The surface this binder covers, on a cupin domain protein from Pseudomonadota, is a patchwork of strands and loops. It offers a pair of phenylalanines, a stretch rich in lysine and glutamate, and strands bearing arginines. The binder is an antibody Fv.

Target sequence: MPFIDLDEVCEEFVTPKHSTAFGRLVTGEQVELGVLRYKKGEGAEPHQHPHEQIFLVLSGVVRATLGGEVRDLHKGQVMHVPPNLLHGIRILEDAEVISAKGIVDGVGHRI

Starting design: VH: EVQLVQSGAEVKKPGASVKVSCKASGYIFLLYATYWVRQAPGQGLEWIGEIDPSDGETNFNEKFKSRATLTVDTSTSTAYLELSSLRSEDTAVYYCARDIYLEYWGQGTLVTVSS VL: DIQMTQSPSSLSASVGDRVTITCKASQNIEFYVAWFQQKPGKAPKGLIRSSIILLSGVPSRFSGSGSGTDFTLTISSLQPEDFATYYCQQPEDDPPTFGQGTKVEIK

The predicted pose of the binder on its target:
């Protein structure tokens, strides 16, 4: 069915090679939606991938690097990651985020 | 490759101060806090504190708060621990590390406090 | 403060043995546990974060498990270079705290 209740989706470590992100994934054909949670001090090492990604902060504070620039993102702020651009995050205050990521060769977040 | 290179061993008398440096390379210094941990001879690990390089904000183990100072120099990607009013029980190896999971550690700096 | 209690304090084992070290947290910390190896005279080396995530360059014979309050580090086939002291740590709560260590000796 195309209608999904997130409460019925199990949490998982979505990208364990590059990040501590833990949360729920909804996988489509061309895009994947993640609802992810982090504790202070968690995050993702700077990395790059062919996937376009849009990262929205729902709560907490996220220090982001994008290319060579560093910014602290708060509730309602967004990071747009173009394909193949180096990016990473570090959580400064416990956070919940939405991550929309393109699917490349059948894989979104689980790279 | 992530590297944390610390200053050399120090011998101090009680009541003196010591300043240990930790030069970082191989990562975006501004992105990560630097953590300081010590280990007395034959003992376990003890967290001293942490510093955020972007604004110099610090957080300390209460045991050290009155005697420890943490600073950074972002132009050289170097963190510093200064510990004052040294006592013999401060004899330990002092480590810097990156990140709360402490994946990357400096080589350690032996500080010996003796009269 | 969250106390981290390791057991055993020390153990002796032969090359090839399966070794299990446990760590108990004084309260629920979900999966927020890291494991370290320290050889004599050396800095600690990270092994595992988030209870189960193996760090880069760590041999696959090392694994972690557990959630809540009970956590385990396993070495599936002990090697001579695994002689060391092992520590668990809860990194997320203030202050970060460490287990007292487990010394692994090779017979």
């Amino acid at each position: 069915m195309p209608f999904i209740d997130l409460d019925e989706v199990c949490e998982e470590f979505v990208t364990p090679k590059h990040s501590t992100a833990f949360g729920r994934l909804v996988t489509g054909e061309q895009v994947e939606l993640g609802v992810l949670r982090y504790k202070k001090g968690e995050g993702a090492e700077p990395h790059q991938h062919p996937h376009e990604q849009i990262f929205l902060v729902l709560s907490g504070v996220v220090r982001a690097t994008l290319g060579g620039e560093v910014r602290d993102l708060h509730k309602g702020q967004v990071m747009h990651v173009p394909p193949n651009l180096l990016h990473g995050i570090r959580i400064l205050e416990d956070a919940e985020v939405i991550s929309a990521k393109g699917i490349v060769d059948g894989v979104g977040h689980r790279i | 490759e992530v590297q944390l290179v610390q200053s050399g061993a120090e011998v101090k008398k009680p009541g003196a101060s010591v300043k240990v440096s930790c030069k970082a390379s191989g990562y975006i210094f501004l992105l990560y806090a630097t953590y300081w941990v010590r280990q007395a001879p034959g003992q376990g690990l003890e967290w001293i504190g942490e510093i955020d390089p972007s604004d110099g904000e610090t957080n300390f183990n209460e045991k050290f708060k009155s005697r420890a100072t943490l600073t950074v120099d972002t132009s050289t990607s170097t963190a510093y621990l200064e510990l004052s009013s040294l006592r013999s029980e401060d004899t330990a190896v002092y480590y810097c590390a990156r990140d709360i999971y402490l994946e990357y550690w400096g080589q350690g700096t032996l500080v010996t406090v003796s009269s | 403060d969250i106390q981290m209690t390791q057991s055993p304090s020390s153990l002796s084992a032969s090359v090839g043995d399966r070794v299990t070290i446990t760590c108990k947290a004084s309260q629920n910390i979900e999966f927020y546990v890291a494991w370290f190896q320290q050889k004599p005279g050396k800095a600690p080396k990270g092994l595992i974060r988030s209870s189960i995530i193996l760090l880069s360059g760590v041999p696959s014979r090392f694994s972690g498990s557990g959630s809540g309050t009970d956590f385990t580090l396993t070495i599936s086939s002990l090697q001579p270079e695994d002689f060391a002291t092992y520590y668990c740590q809860q990194p997320e709560d203030d202050p970060p705290t460490f287990g007292q260590g487990t010394k692994v000796e090779i017979k």

All structures and outcomes here come from computation, and none has been measured. Binder residues carry H: for the heavy chain or L: for the light, numbered sequentially along each chain rather than by an antibody scheme. Residues without a prefix are the target's.

At the outset, the light chain covers F13 and F22 and pairs with R37 and K39, while the heavy chain reaches from G41 and E45 to R63 and R90. Each trial mutates the current lead, the best design so far, and is compared with it.

What happens with H:D99→R, which reverses the charge of a CDR-H3 aspartate lying close to the equally negative E45?

Prediction: Binding is about unchanged, and the starting design stays. The arginine rests against G41 and hydrogen bonds to its backbone, but the binder shifts. Salt bridges form from H:D52 to R90 and from H:D55 to R63, while contacts including the hydrogen bond from H:Y32 to E45 disappear. Gains and losses may cancel.

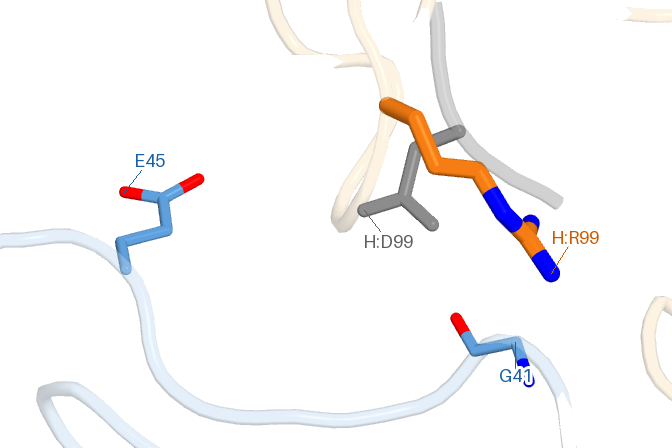
H:D99→R beside G41 and E45, with the old side chain gray, the new one orange and target residues blue. The close-ups each come from a single predicted structure, whose polar contacts are dashed; the text follows the consensus of the predictions, so the two can differ.

H:Y101, also in CDR-H3, lies against E42 and hydrogen bonds to it. How does H:Y101→L fare?

Prediction: It scores level with the current lead and is not kept. Leucine gives up E42 and only grazes T20, which suggests that the tyrosine's hydrogen bond adds little.

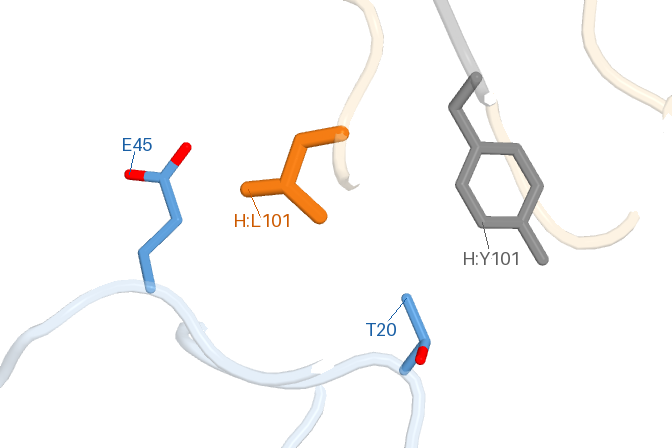
H:Y101→L with T20 and E45, the old binder superimposed on the new pose.

What about H:Y32→K/H:I100→Y/L:E30→V? The CDR-H1 tyrosine hydrogen bonds to E45, the CDR-H3 isoleucine sits on G41, and the CDR-L1 glutamate forms a salt bridge with R37.

Prediction: Modelled affinity falls sharply, and the set is dropped. The variant cannot be placed reliably on the target, so its contacts are unknown. A lost salt bridge or a bulky ring crowding G41 could contribute, but no single mutation can be blamed.

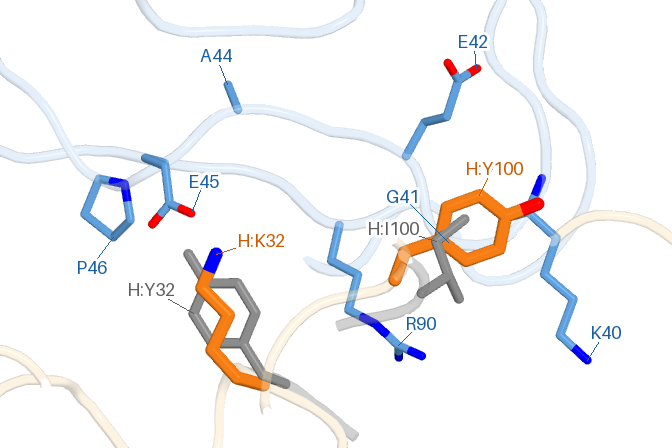
H:Y32→K/H:I100→Y near G41, E45 and R90, the variant overlaid on the earlier design's pose.

In CDR-L1, L:F31 nestles against F13 and F22. What does a smaller, more polar ring do in L:F31→H?

Prediction: The mutation is expected to strengthen binding, and this variant becomes the current lead. Histidine touches the same two phenylalanines. Its flat ring suits aromatic neighbours, but so does that of phenylalanine, and the contacts do not explain the gain.

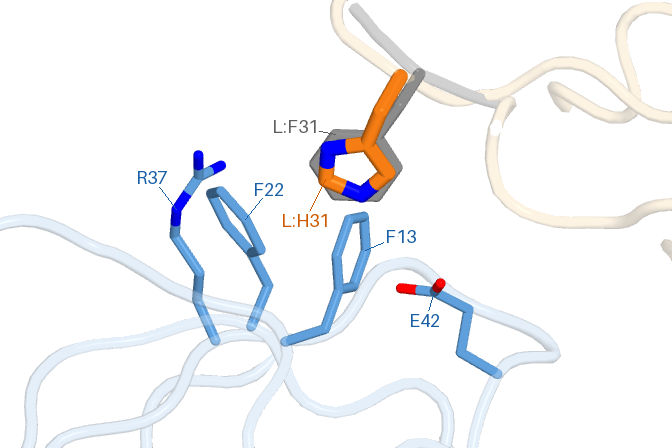
L:F31→H among F13, F22, R37 and E42.

What follows from H:S54→A, at a CDR-H2 serine that hydrogen bonds to R63?

Prediction: Computed affinity holds steady, and serine stays. Alanine has no hydroxyl and scarcely reaches R63. The hydrogen bond appears dispensable, perhaps because water can serve the arginine about as well.

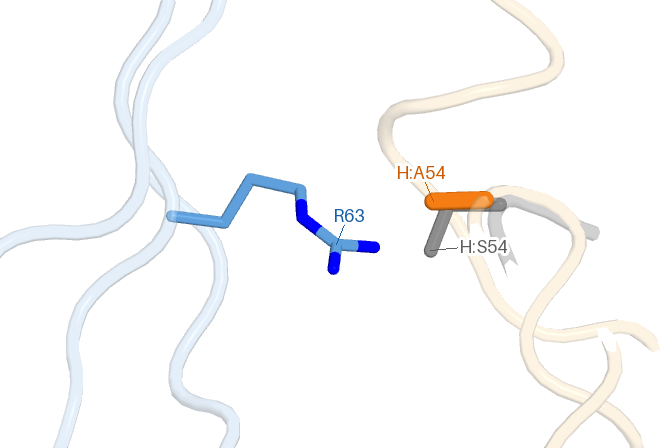
H:S54→A next to R63.

In the current lead's CDR-L3, L:P91 has no consistent target partner and L:E92 only brushes K39. Where does L:P91→Y/L:E92→D land?

Prediction: It scores above the current lead, and both mutations carry forward. The tyrosine leans on E42, while the aspartate holds K39 through a salt bridge and a backbone hydrogen bond. Nearby, L:D94 gains a salt bridge with K40. H:I100 loses its contact with E42, H:Y101 its hydrogen bond there, and L:I53 its contact with P16. A closer match between the acidic loop and the two lysines plausibly outweighs these losses, though neither mutation is tested alone.

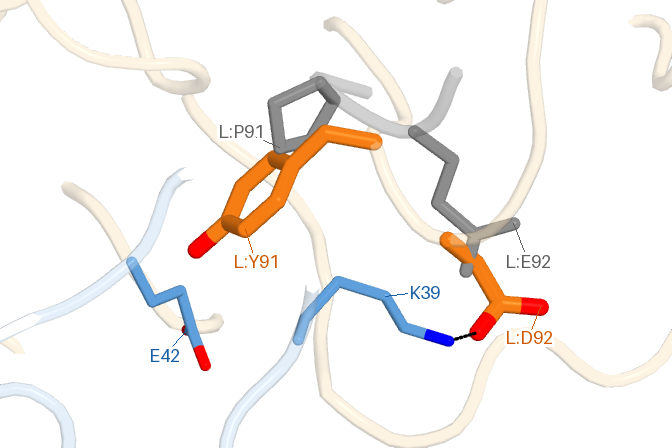
L:P91→Y/L:E92→D facing K39 and E42.

H:S54 still hydrogen bonds to R63, and H:I100 still covers G41. What if both become acids, in H:S54→E/H:I100→D?

Prediction: The pair is expected to weaken binding and is discarded. The glutamate lies along R63 and forms a salt bridge with it, but also approaches D72. The aspartate trades the G41 contact for a place near E45. Repulsion at either site, or lost nonpolar packing, may outweigh the new bridge and the hydrogen bonds gained from H:Y101 to T20 and from L:Y32 to R37.

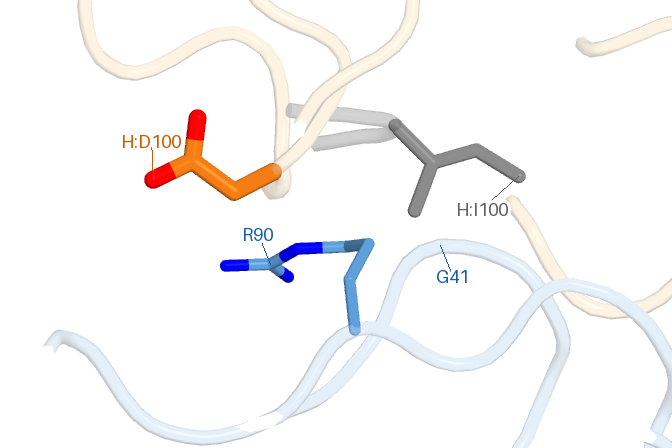
H:I100→D with G41 and R90, the old binder superimposed on the new pose.

In the current lead, H:Y101 rests on T20. How does H:Y101→D compare?

Prediction: It scores below the current lead, so tyrosine remains. Aspartate finds no lasting contact with the target. Since leucine was tolerated in an earlier design, the ring itself may matter less than avoiding a short, negative side chain near this glutamate-bearing patch.

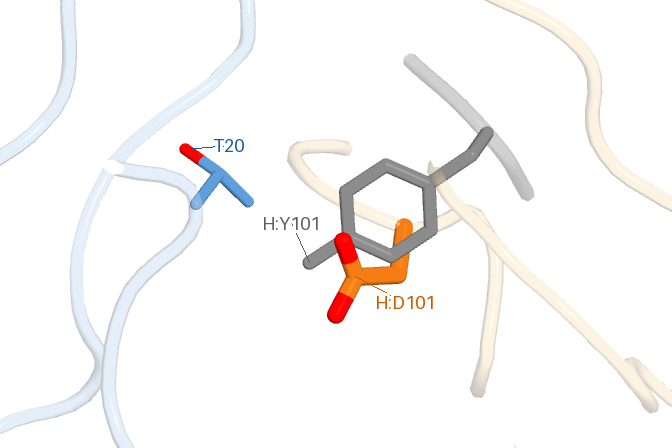
H:Y101→D shown with T20.

H:D52 in CDR-H2 forms a salt bridge with R63. What does one more methylene do in H:D52→E?

Prediction: Modelled binding hardly moves, and aspartate is retained. Glutamate reaches both R63 and R90, but the backbone hydrogen bond between H:L30 and R63 is lost. That loss, or the cost of ordering a longer side chain, may offset the added bridge.

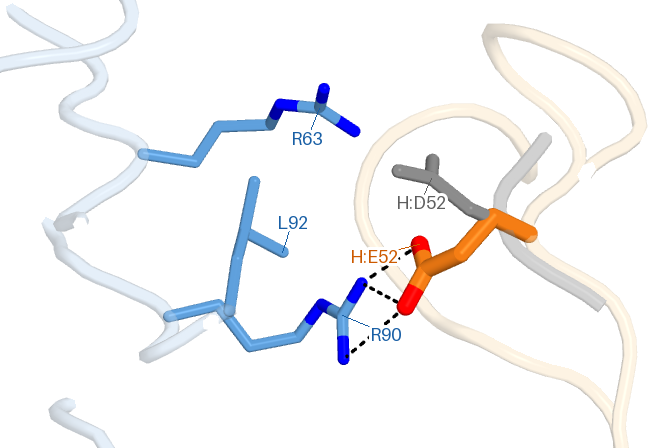
H:D52→E near R63, R90 and L92.

Neither H:P53 in CDR-H2 nor L:V33 in CDR-L1 touches the target consistently. What comes of H:P53→S/L:V33→L?

Prediction: The variant roughly ties with the current lead and is set aside. The new residues also stay out of steady contact. H:L31 exchanges P46 and R90 for V70, and H:L30 loses its bond to R63, so the effects seem indirect and roughly balanced.

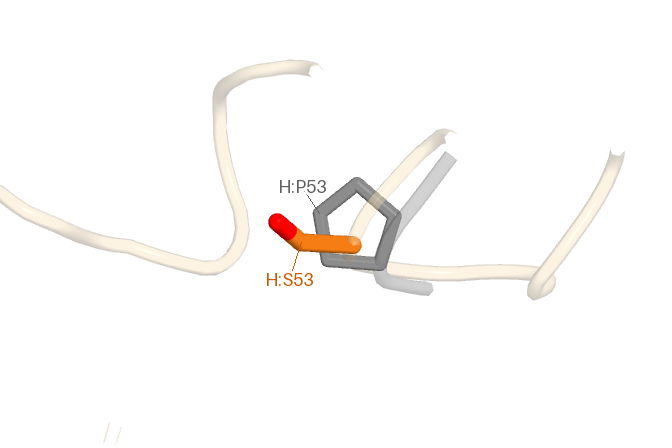
H:P53→S, with no target residue near enough to draw.

That backbone hydrogen bond to R63 is how H:L30, in CDR-H1, meets the target. What would H:L30→D do?

Prediction: Computed affinity is much the same, and leucine stays. Aspartate makes only glancing contact with R63, and H:L31 again leaves P46 and R90 for V70. An acid near an arginine does not guarantee a salt bridge, which also takes suitable geometry.

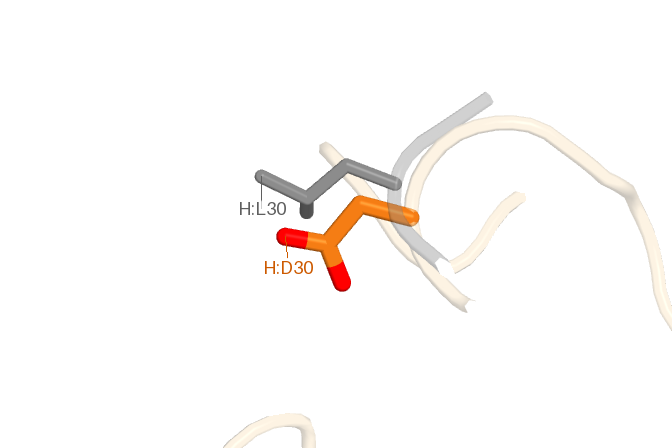
H:L30→D, with no target residue within drawing range.

L:Y32 in CDR-L1 spans K39 and E42. What is the effect of L:Y32→N?

Prediction: Modelled affinity falls, and the mutation is not taken up. Asparagine keeps K39 but no longer reaches E42. A broad ring can lie across the hydrocarbon stems of both charged side chains, which a small amide probably cannot.

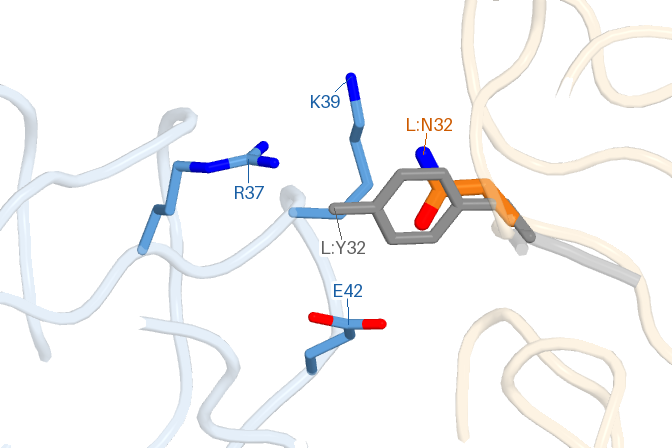
L:Y32→N beside R37, K39 and E42.

How does H:I28→L/H:S54→L/H:I100→V turn out? In the current lead, H:I28 of CDR-H1 skims P46 and T65, H:S54 hydrogen bonds to R63, and H:I100 sits on G41.

Prediction: The combination is expected to strengthen binding and becomes the current lead. H:L28 settles on T65, H:L54 lies against R63, and the smaller H:V100 keeps G41. H:L31 also picks up I89. Better nonpolar packing over the strands is a likely reason, since even arginine offers a hydrocarbon stem, but the credit belongs to the set as a whole.

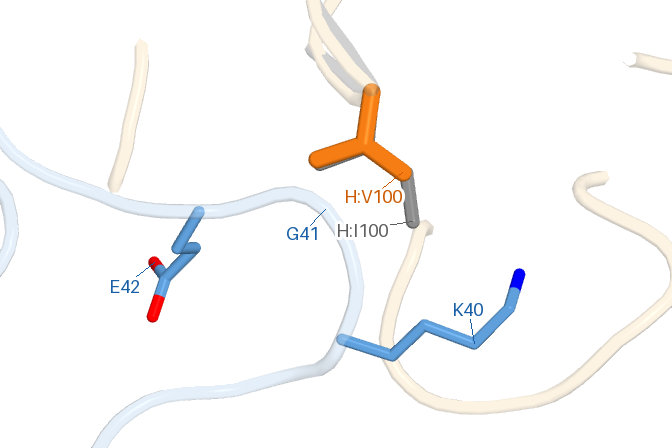
H:I100→V alongside K40, G41 and E42.

H:N59 in CDR-H2 is just within reach of K40. What does a negative charge do here, in H:N59→E?

Prediction: It scores on a par with the current lead and is not carried forward. Glutamate does form a salt bridge with K40. That lysine already pairs with L:D94, however, and another partner may only repay the cost of stripping water from its charge.

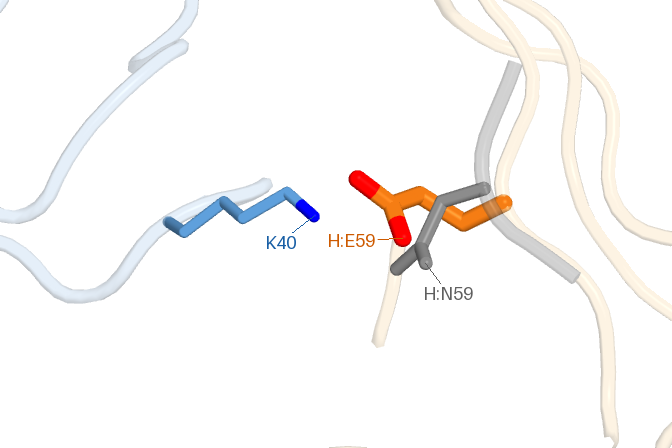
H:N59→E next to K40.

L:H31 still contacts F13 and F22. What happens if L:H31→F now restores the original residue?

Prediction: Computed binding is essentially unchanged, so histidine stays. Phenylalanine meets the same two rings. The earlier advantage of histidine does not reappear, so it may depend on the rest of the design or reflect uncertainty in the predictions.

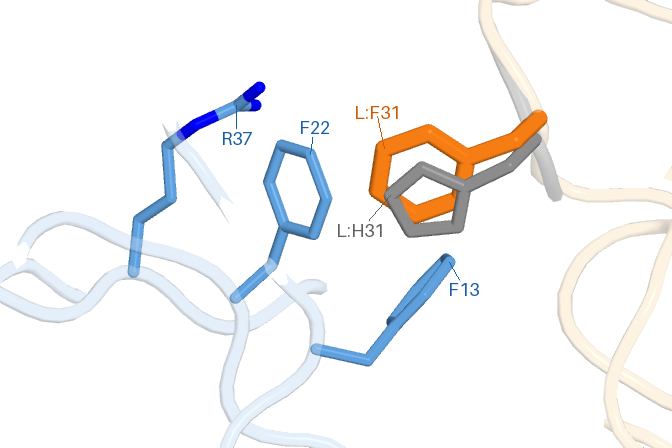
L:H31→F with F13, F22 and R37.

What about H:L31→S/L:Y32→F/L:R49→V? The CDR-H1 leucine touches P46, R63, T65, I89 and R90, and the tyrosine covers K39 and E42. The arginine, a framework residue, rests on T20 and hydrogen bonds to the backbone of P16 and S19.

Prediction: The set is expected to weaken binding, and the current lead stands. Serine replaces the leucine's broad packing with a hydrogen bond to T65, valine keeps only T20, and phenylalanine preserves both of the tyrosine's contacts. New contacts elsewhere, including a hydrogen bond from L:S50 to E42, apparently do not compensate. The lost leucine and arginine are the likelier causes, though neither is isolated.

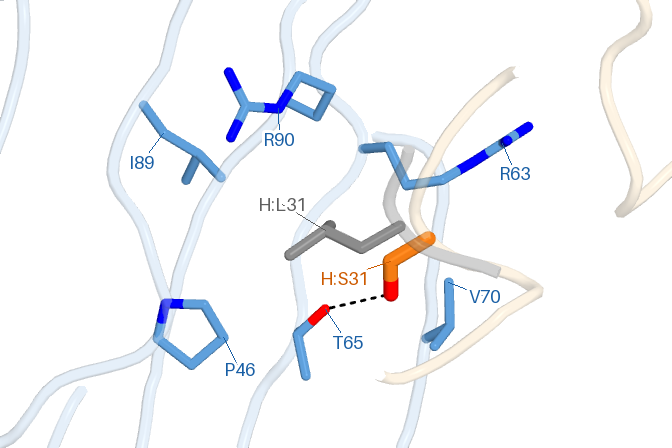
H:L31→S amid P46, R63, T65, V70, I89 and R90.

The best design overall comes from the thirteenth trial and carries H:I28→L/H:S54→L/H:I100→V/L:F31→H/L:P91→Y/L:E92→D. Its predicted affinity is far above that of the start, and its interface is modelled with confidence.

Final design: VH: EVQLVQSGAEVKKPGASVKVSCKASGYLFLLYATYWVRQAPGQGLEWIGEIDPLDGETNFNEKFKSRATLTVDTSTSTAYLELSSLRSEDTAVYYCARDVYLEYWGQGTLVTVSS VL: DIQMTQSPSSLSASVGDRVTITCKASQNIEHYVAWFQQKPGKAPKGLIRSSIILLSGVPSRFSGSGSGTDFTLTISSLQPEDFATYYCQQYDDDPPTFGQGTKVEIK

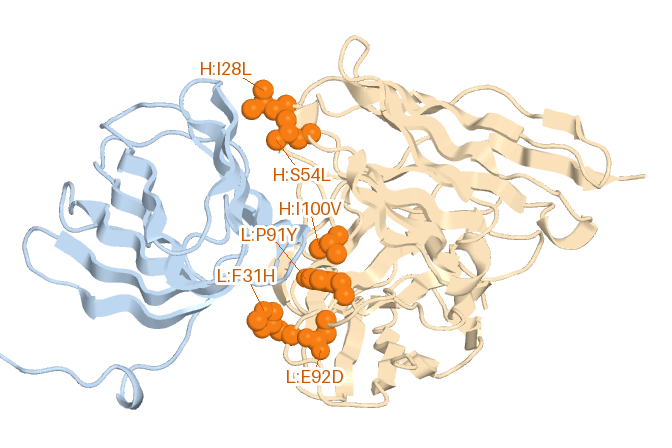
The whole final complex, with the target pale blue, the binder pale orange and side chains that differ from the start as orange spheres.

So what does this target want from a binder? Over the strands bearing R63, T65 and R90, the predictions favor nonpolar packing from leucines at H:28, H:31 and H:54, with an acid at H:52 to pair with R63. Along K39 to E42, they favor aromatic rings at L:32 and L:91, aspartates at L:92 and L:94 for the lysines, and a compact nonpolar residue at H:100 against G41. F13 and F22 accept either histidine or phenylalanine at L:31. The best design also keeps L:R49 on the backbone of P16 and S19, L:E30 on R37, and H:Y32 and H:R98 on E45, although none of these is tested alone.

The predictions disfavor a small amide at L:32 and aspartate at H:101. With less certainty, because the mutations come in groups, they disfavor acids close to E45 or D72, a bulky ring at H:100, and shrinking H:L31 or L:R49. An extra salt bridge alone does not raise predicted affinity at H:52 or H:59, so even on this highly charged surface, charge pairing appears to help most when close packing comes with it.